# Mutating a minibinder against 7,8-dihydroneopterin aldolase

The starting design was a 65-residue minibinder, including a long first strand and a helix, that could not be placed reliably on its target, 7,8-dihydroneopterin aldolase from Pedobacter.

Starting binder: DEDYVLVKVEFEYKDENGEIVFVLTYEKEFYFEKFDDDSLKKLQRVKNKFYKIFLREVREIEKKQ

Target: MPTYLQKVALRGVESFAFHGYYPEEQLTGNHFVTDVEALFEAPAATDDIEQTVNYEVINMLIQKEMSSVQKLLETVIRNILDGLLAAYPFIVEAAVSIRKKHPPMPGQIDHSLVEIRYIRDAHGV

Predicted starting complex, target first:
Amino acid sequence: MPTYLQKVALRGVESFAFHGYYPEEQLTGNHFVTDVEALFEAPAATDDIEQTVNYEVINMLIQKEMSSVQKLLETVIRNILDGLLAAYPFIVEAAVSIRKKHPPMPGQIDHSLVEIRYIRDAHGV
Amino acid sequence: DEDYVLVKVEFEYKDENGEIVFVLTYEKEFYFEKFDDDSLKKLQRVKNKFYKIFLREVREIEKKQ
């Protein structure tokens, strides 16, 4: 039976959360948009949820980490990645990005973005 | 060969019409086993530096409008 390289993604997940380096950010909150994707090998044409990445687990990780206030978005992202990799050790590549919309900074900034991509050693790929 | 992490930090400025006017992007690779708290502190310093550059450029753009 052939295996396929599959991607599961949950994109455009909006949250109002209180992450921020400056104290006033953690009091007033901000709007964030989170994207998560995971790449893995799986058998073709399976209905077995245990052989794929579950969207509900991705969303649960996002909601959990977006509700736990952090100074750095990089910390939030790493926690989401750690949770995802722990739940699905067969993942070969995963990425999480968080956009902070209209951050309360000087100037008219549409957003700031942080993205961290985990890549398993693919033997020289 | 080791697992690794690719980090991207980006600031984007759009005008009142929603058109992208200026983007500043920073990217950095880390070996996964070496992506620790010191790496996060380094990224914070770089992010602060890039943000200051971004603000300076945005202010110059706004003056020309």

All structures and binding outcomes here were computed, and none was checked by experiment. Each variant was built on the best design so far, called the reference, and compared with it.

## 1. L6F/E12L

The strand mutations L6F/E12L left predicted affinity about the same and were not kept. Both put hydrophobic side chains on the first strand, but neither this variant nor the start had a dependable pose from which to read contacts.

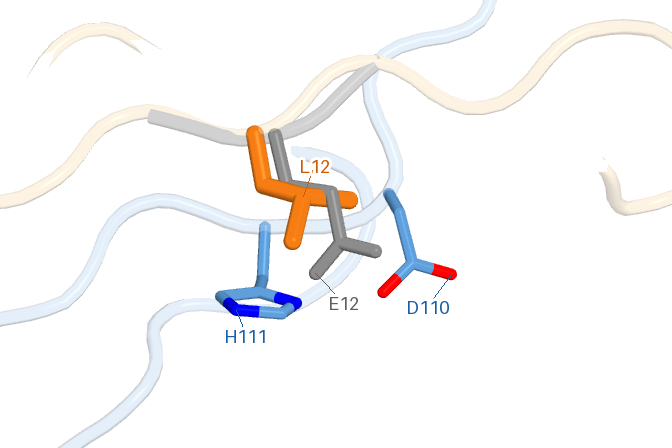
E12L is shown with target Asp110 and His111, with the old side chain gray, the new one orange and target residues blue. In every panel, a dashed line is a polar contact in that particular model; the text goes by what most predictions agree on, which may be fewer bonds.

## 2. K14A

K14A made no real difference to predicted binding. Trimming this strand lysine to a methyl group removed a positive charge but left the placement uncertain, and the start remained the reference.

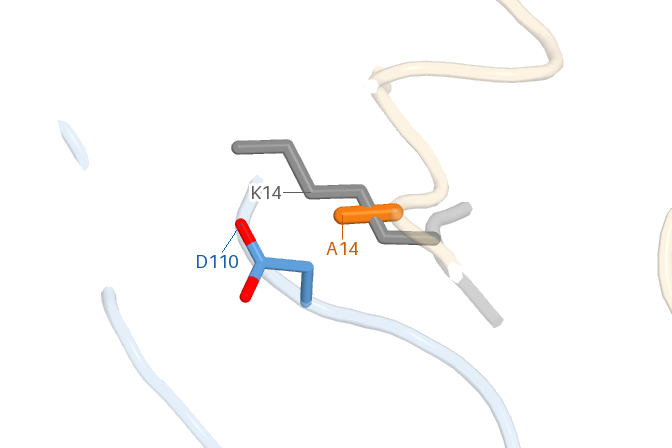
K14A is shown with target Asp110.

## 3. E10P/R59K

The E10P/R59K variant was predicted to bind worse and was dropped. Proline lacks the amide hydrogen used in strand pairing, making it a likelier culprit than the conservative helix mutation, but the two were not separated and neither design had a trustworthy pose.

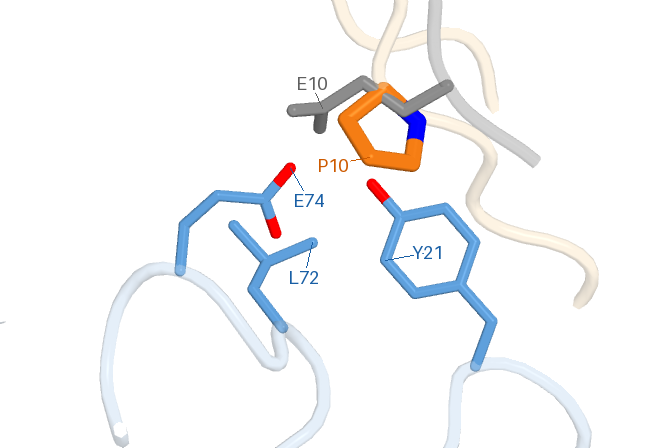
E10P is shown with target Tyr21, Leu72 and Glu74, with the old binder laid onto the new pose.

## 4. D1S

With D1S, predicted affinity was higher, and this variant became the reference. The binder now had a credible pose, its first strand running along a target strand. The terminal Ser1 only grazed target Asp121. Removing a negative charge there may have eased repulsion, though so faint a contact explains little.

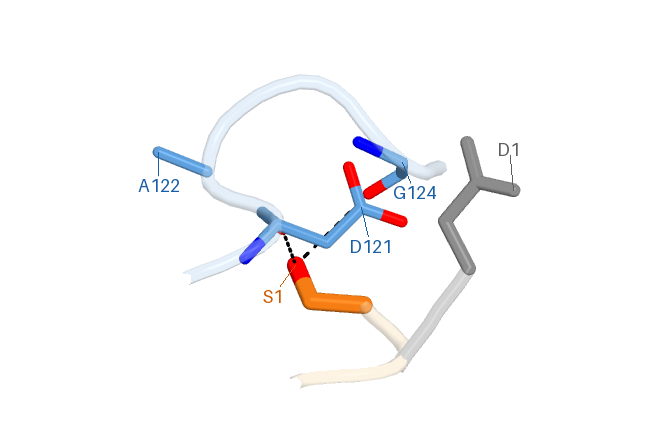
D1S is shown with target Asp121, Ala122 and Gly124, with the old binder laid onto the new pose.

## 5. V9F

V9F was predicted to bind about as well as the reference and was set aside. Val9 in the binder's strand had rested against target Val114. The larger phenylalanine kept that contact and also reached target Glu74, without evident benefit.

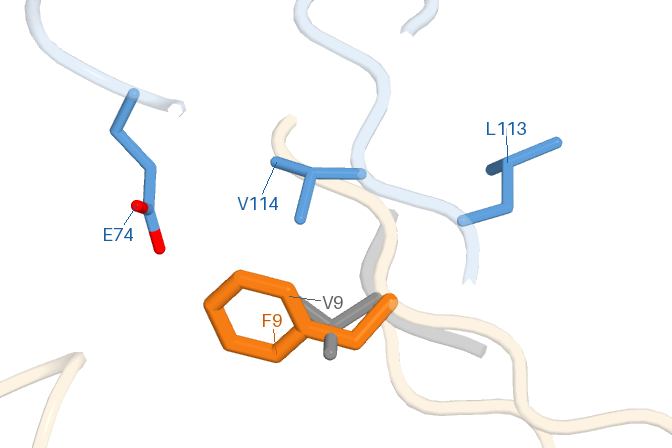
V9F is shown with target Glu74, Leu113 and Val114.

## 6. V5S

V5S was predicted to weaken binding greatly and was rejected. Val5 in the binder's strand had nestled against target Ile116, Arg117 and Tyr118, whereas serine left no reliable pose. A small polar side chain probably could not cover this largely hydrophobic patch.

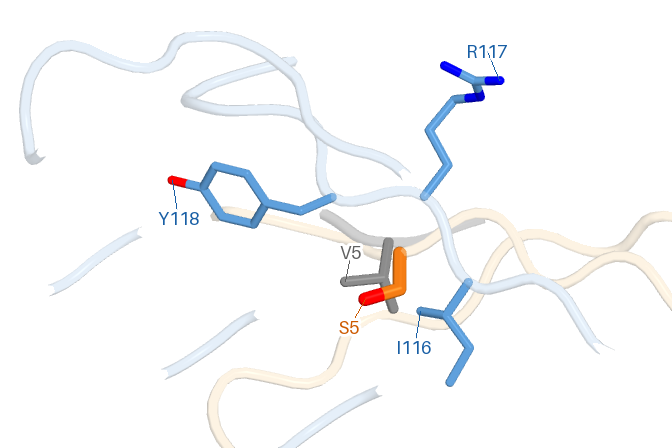
V5S is shown with target Ile116, Arg117 and Tyr118.

## 7. K14S/Q44H

The K14S/Q44H variant was expected to be a stronger binder and became the reference. On the strand, Lys14 had formed a salt bridge with target Asp110, while Ser14 merely brushed target Gln108. On the helix, His44 kept glutamine's contact with target Leu72 and added target Tyr21, a plausible partner for its ring. Binder Leu40 and Leu43 also gained packing against target Arg78 and Glu74, respectively. Better helix seating may have outweighed the lost salt bridge, but neither mutation can be credited alone.

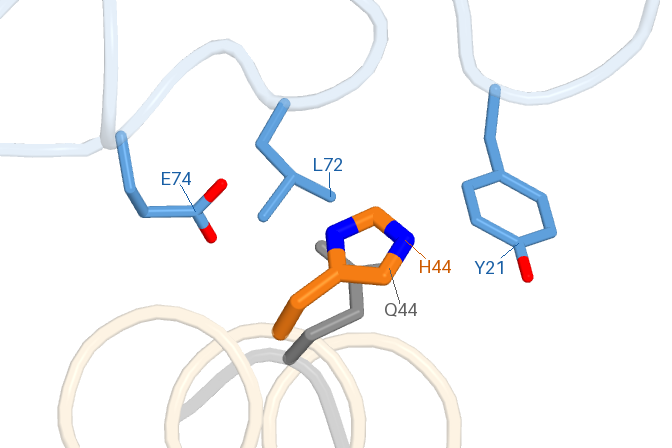
Q44H is shown with target Tyr21, Leu72 and Glu74.

## 8. F54I

Predicted affinity was far lower with F54I, so phenylalanine stayed. Phe54 in the binder's helix had made no consistent target contact, yet isoleucine left the pose uncertain. The contacts do not explain this, although the ring may have supported the binder's own fold.

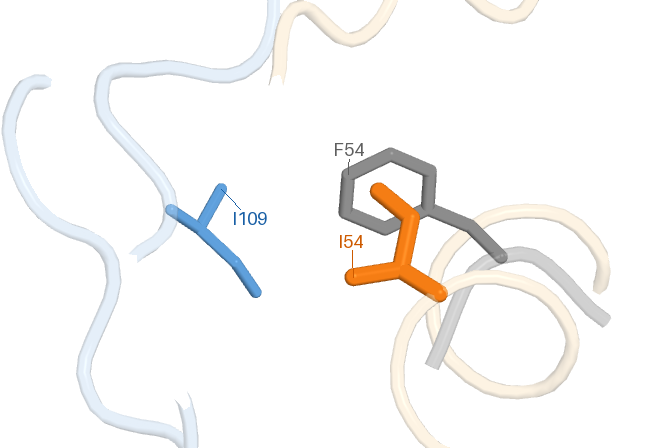
F54I is shown with target Ile109.

## 9. E10D

E10D was predicted to bind far worse and was discarded. Binder Glu10 had both packed against target Leu113 and hydrogen-bonded to it backbone to backbone; with aspartate, no dependable pose remained. Since the charge was unchanged, aspartate's shorter reach or lower preference for strands may have been responsible.

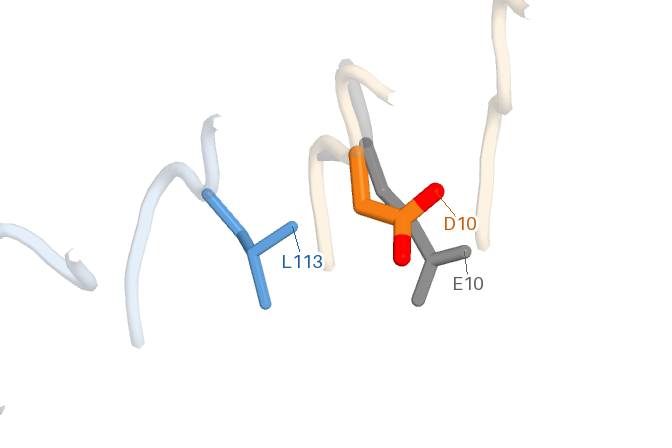
E10D is shown with target Leu113.

## 10. K8Y/L40V

Together, K8Y/L40V lowered predicted affinity, and the reference stood. On the strand, Tyr8 retained lysine's backbone pairing with target Glu115 and added packing against Leu113. On the helix, Val40 touched target Thr75 as well as leucine's partners, Glu74 and Arg78.

Other contacts shifted: binder Glu10 gained a hydrogen bond to target His111, but binder Val9 and Phe32 lost their packing against target Val114 and Tyr118. Those losses may have outweighed the gains, with either mutation possibly responsible.

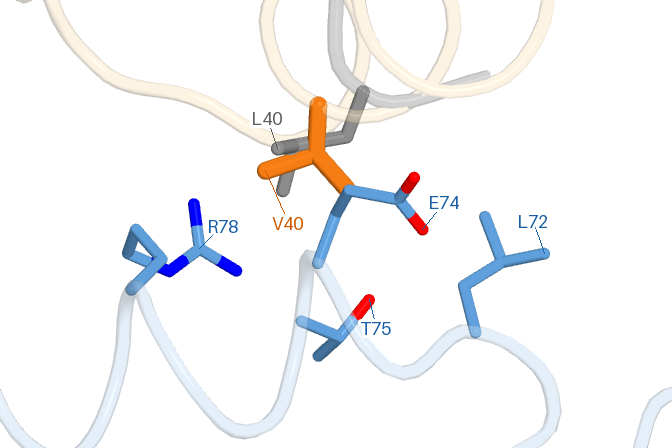
L40V is shown with target Leu72, Glu74, Thr75 and Arg78.

## 11. S14V

The S14V variant was expected to be a weaker binder and was not kept. Binder Ser14 had only skimmed target Gln108, yet with valine the placement became unreliable. A branched, nonpolar group may suit this polar target loop poorly, though the slight contact is thin evidence.

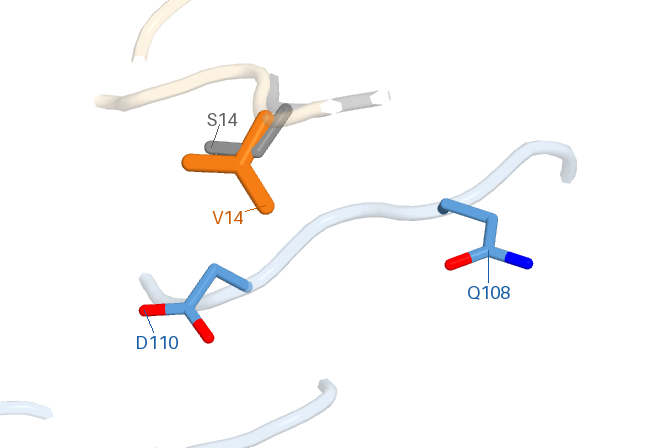
S14V is shown with target Gln108 and Asp110.

## 12. Y13Q

Y13Q was predicted to weaken binding, so tyrosine was retained. Tyr13 in the binder's strand had lain against target Gln108 and hydrogen-bonded to the backbone of target Gly107. Glutamine gave no convincing pose, perhaps because it can form hydrogen bonds but lacks a broad, rigid ring.

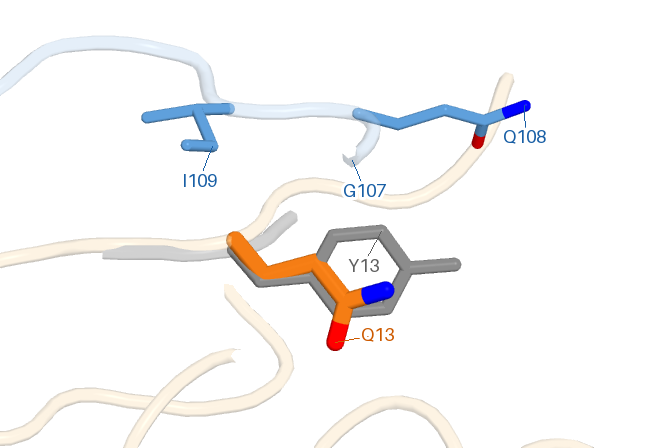
Y13Q is shown with target Gly107, Gln108 and Ile109.

## 13. S1N

Predicted affinity was essentially unchanged by S1N, and serine stayed. In the reference, Ser1 rested against target Asp121, while asparagine made only glancing contact with target Asp121 and His123. The terminus appeared to tolerate either neutral polar residue.

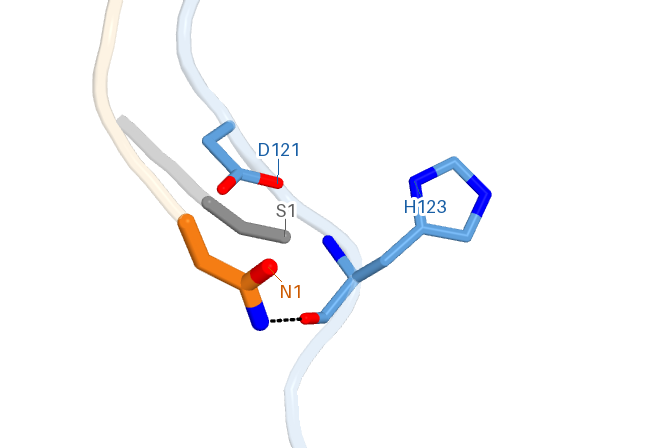
S1N is shown with target Asp121 and His123.

## 14. V9F

V9F, now on a reference carrying K14S/Q44H, was predicted to strengthen binding and was carried forward. Phenylalanine again added target Glu74 to valine's contact with Val114. Binder Ser14 also gained backbone pairing with target Gln108, and binder Tyr51 met target Met105, although binder Leu43 lost Glu74. The contrast with variant 5 suggests that the ring's value depended on the rest of the binder.

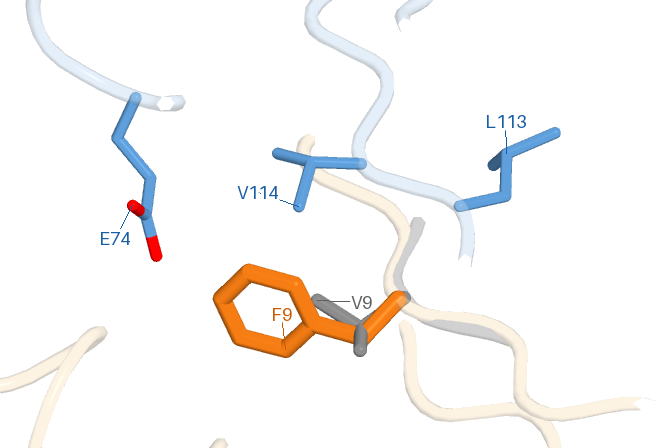
V9F is shown with target Glu74, Leu113 and Val114.

## 15. K49E

The K49E variant was predicted to bind better and became the reference. Neither residue at this helix position touched the target consistently, so the charge reversal presumably acted indirectly. Binder Phe11 and Ile20 gained packing against target Ile109 and Asp110, respectively. Binder Ser14 added a backbone hydrogen bond to target Gln108, while Ser1 lost a hydrogen bond to target Asp121.

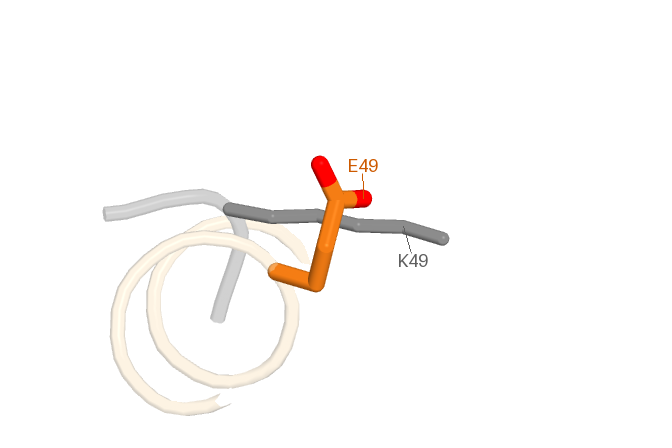
K49E is shown with no target residue close enough to draw.

## 16. E12L

E12L lowered predicted affinity sharply and was rejected. Leucine preserved the strand's backbone pairing with target Asp110 and His111, but lost glutamate's additional hydrogen bond to His111 and its packing against Asp110. Binder Phe11 and Phe54 also lost contact with target Ile109 and Gly107. These losses apparently outweighed any relief of repulsion from Asp110. In variant 1, there may have been no settled interface for this mutation to disrupt.

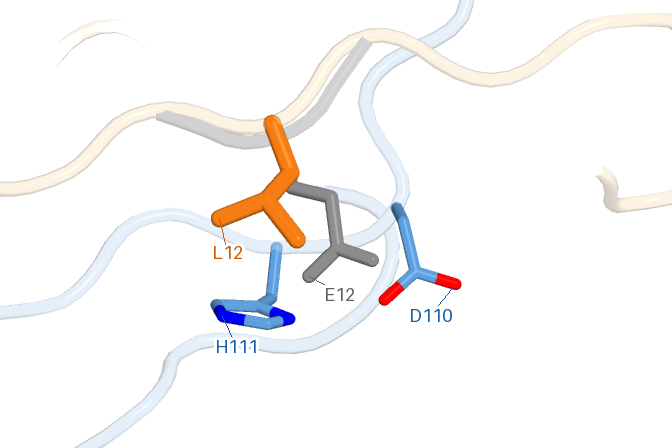
E12L is shown with target Asp110 and His111.

## 17. V7E

With V7E, the design was expected to be a much weaker binder, and valine was kept. Val7 in the binder's strand had packed against target Ile116, whereas glutamate left no reliable pose. Burying a charge against that hydrophobic side chain was probably costly.

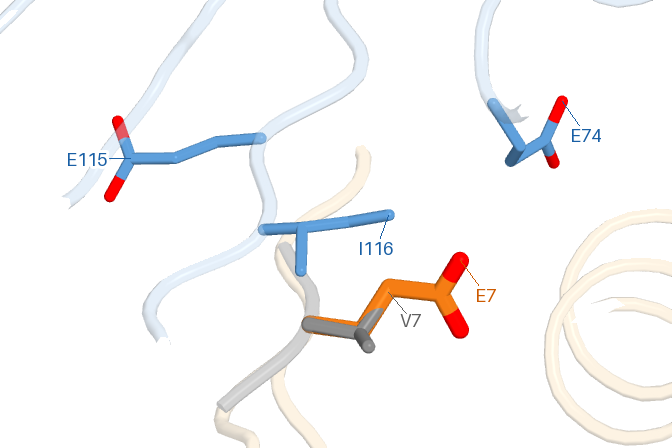
V7E is shown with target Glu74, Glu115 and Ile116.

## The final design and what the target wants

The best design was variant 15, carrying D1S/V9F/K14S/Q44H/K49E. It was predicted to bind far better than the start, with a confidently modelled interface.

Final binder: SEDYVLVKFEFEYSDENGEIVFVLTYEKEFYFEKFDDDSLKKLHRVKNEFYKIFLREVREIEKKQ

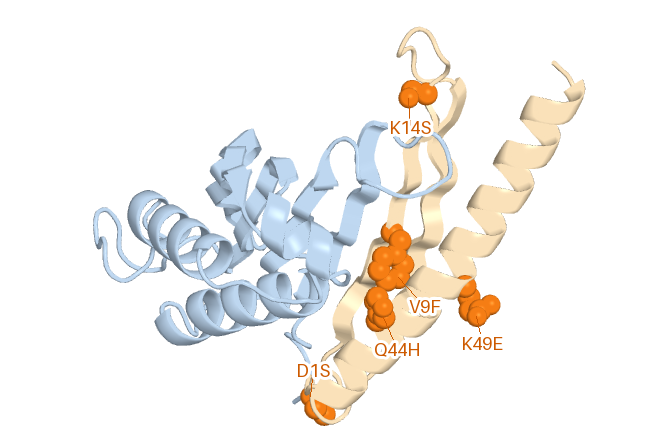
The whole final complex is shown with the target pale blue, the binder pale orange and side chains that differ from the start as orange spheres.

The predictions favored a binder strand, from Tyr4 to Ser14, whose backbone paired along the target between Ile119 and Gln108. Hydrophobic side chains suited binder positions 5, 7, 9 and 11, covering target Tyr118, Ile116, Val114 and Ile109. Glutamate was preferred at binder positions 10 and 12, beside target Leu113 and His111, with an aromatic tyrosine at 13 and a small serine at 14 by the target loop.

The binder's helix supplied further modelled contacts. Its Asp37 and Lys47 formed salt bridges with target Arg78 and Glu74, its His44 met target Tyr21 and Leu72, and its Tyr51, Phe54 and Leu55 covered the target loop from Met105 to Ile109. The predictions also favored a neutral polar residue at binder position 1 and glutamate at 49.

They disfavored polar or charged replacements for the binder's Val5 and Val7, shortening Glu10, hydrophobic replacements for Glu12 or Ser14, and removing the rings at 13 or 54.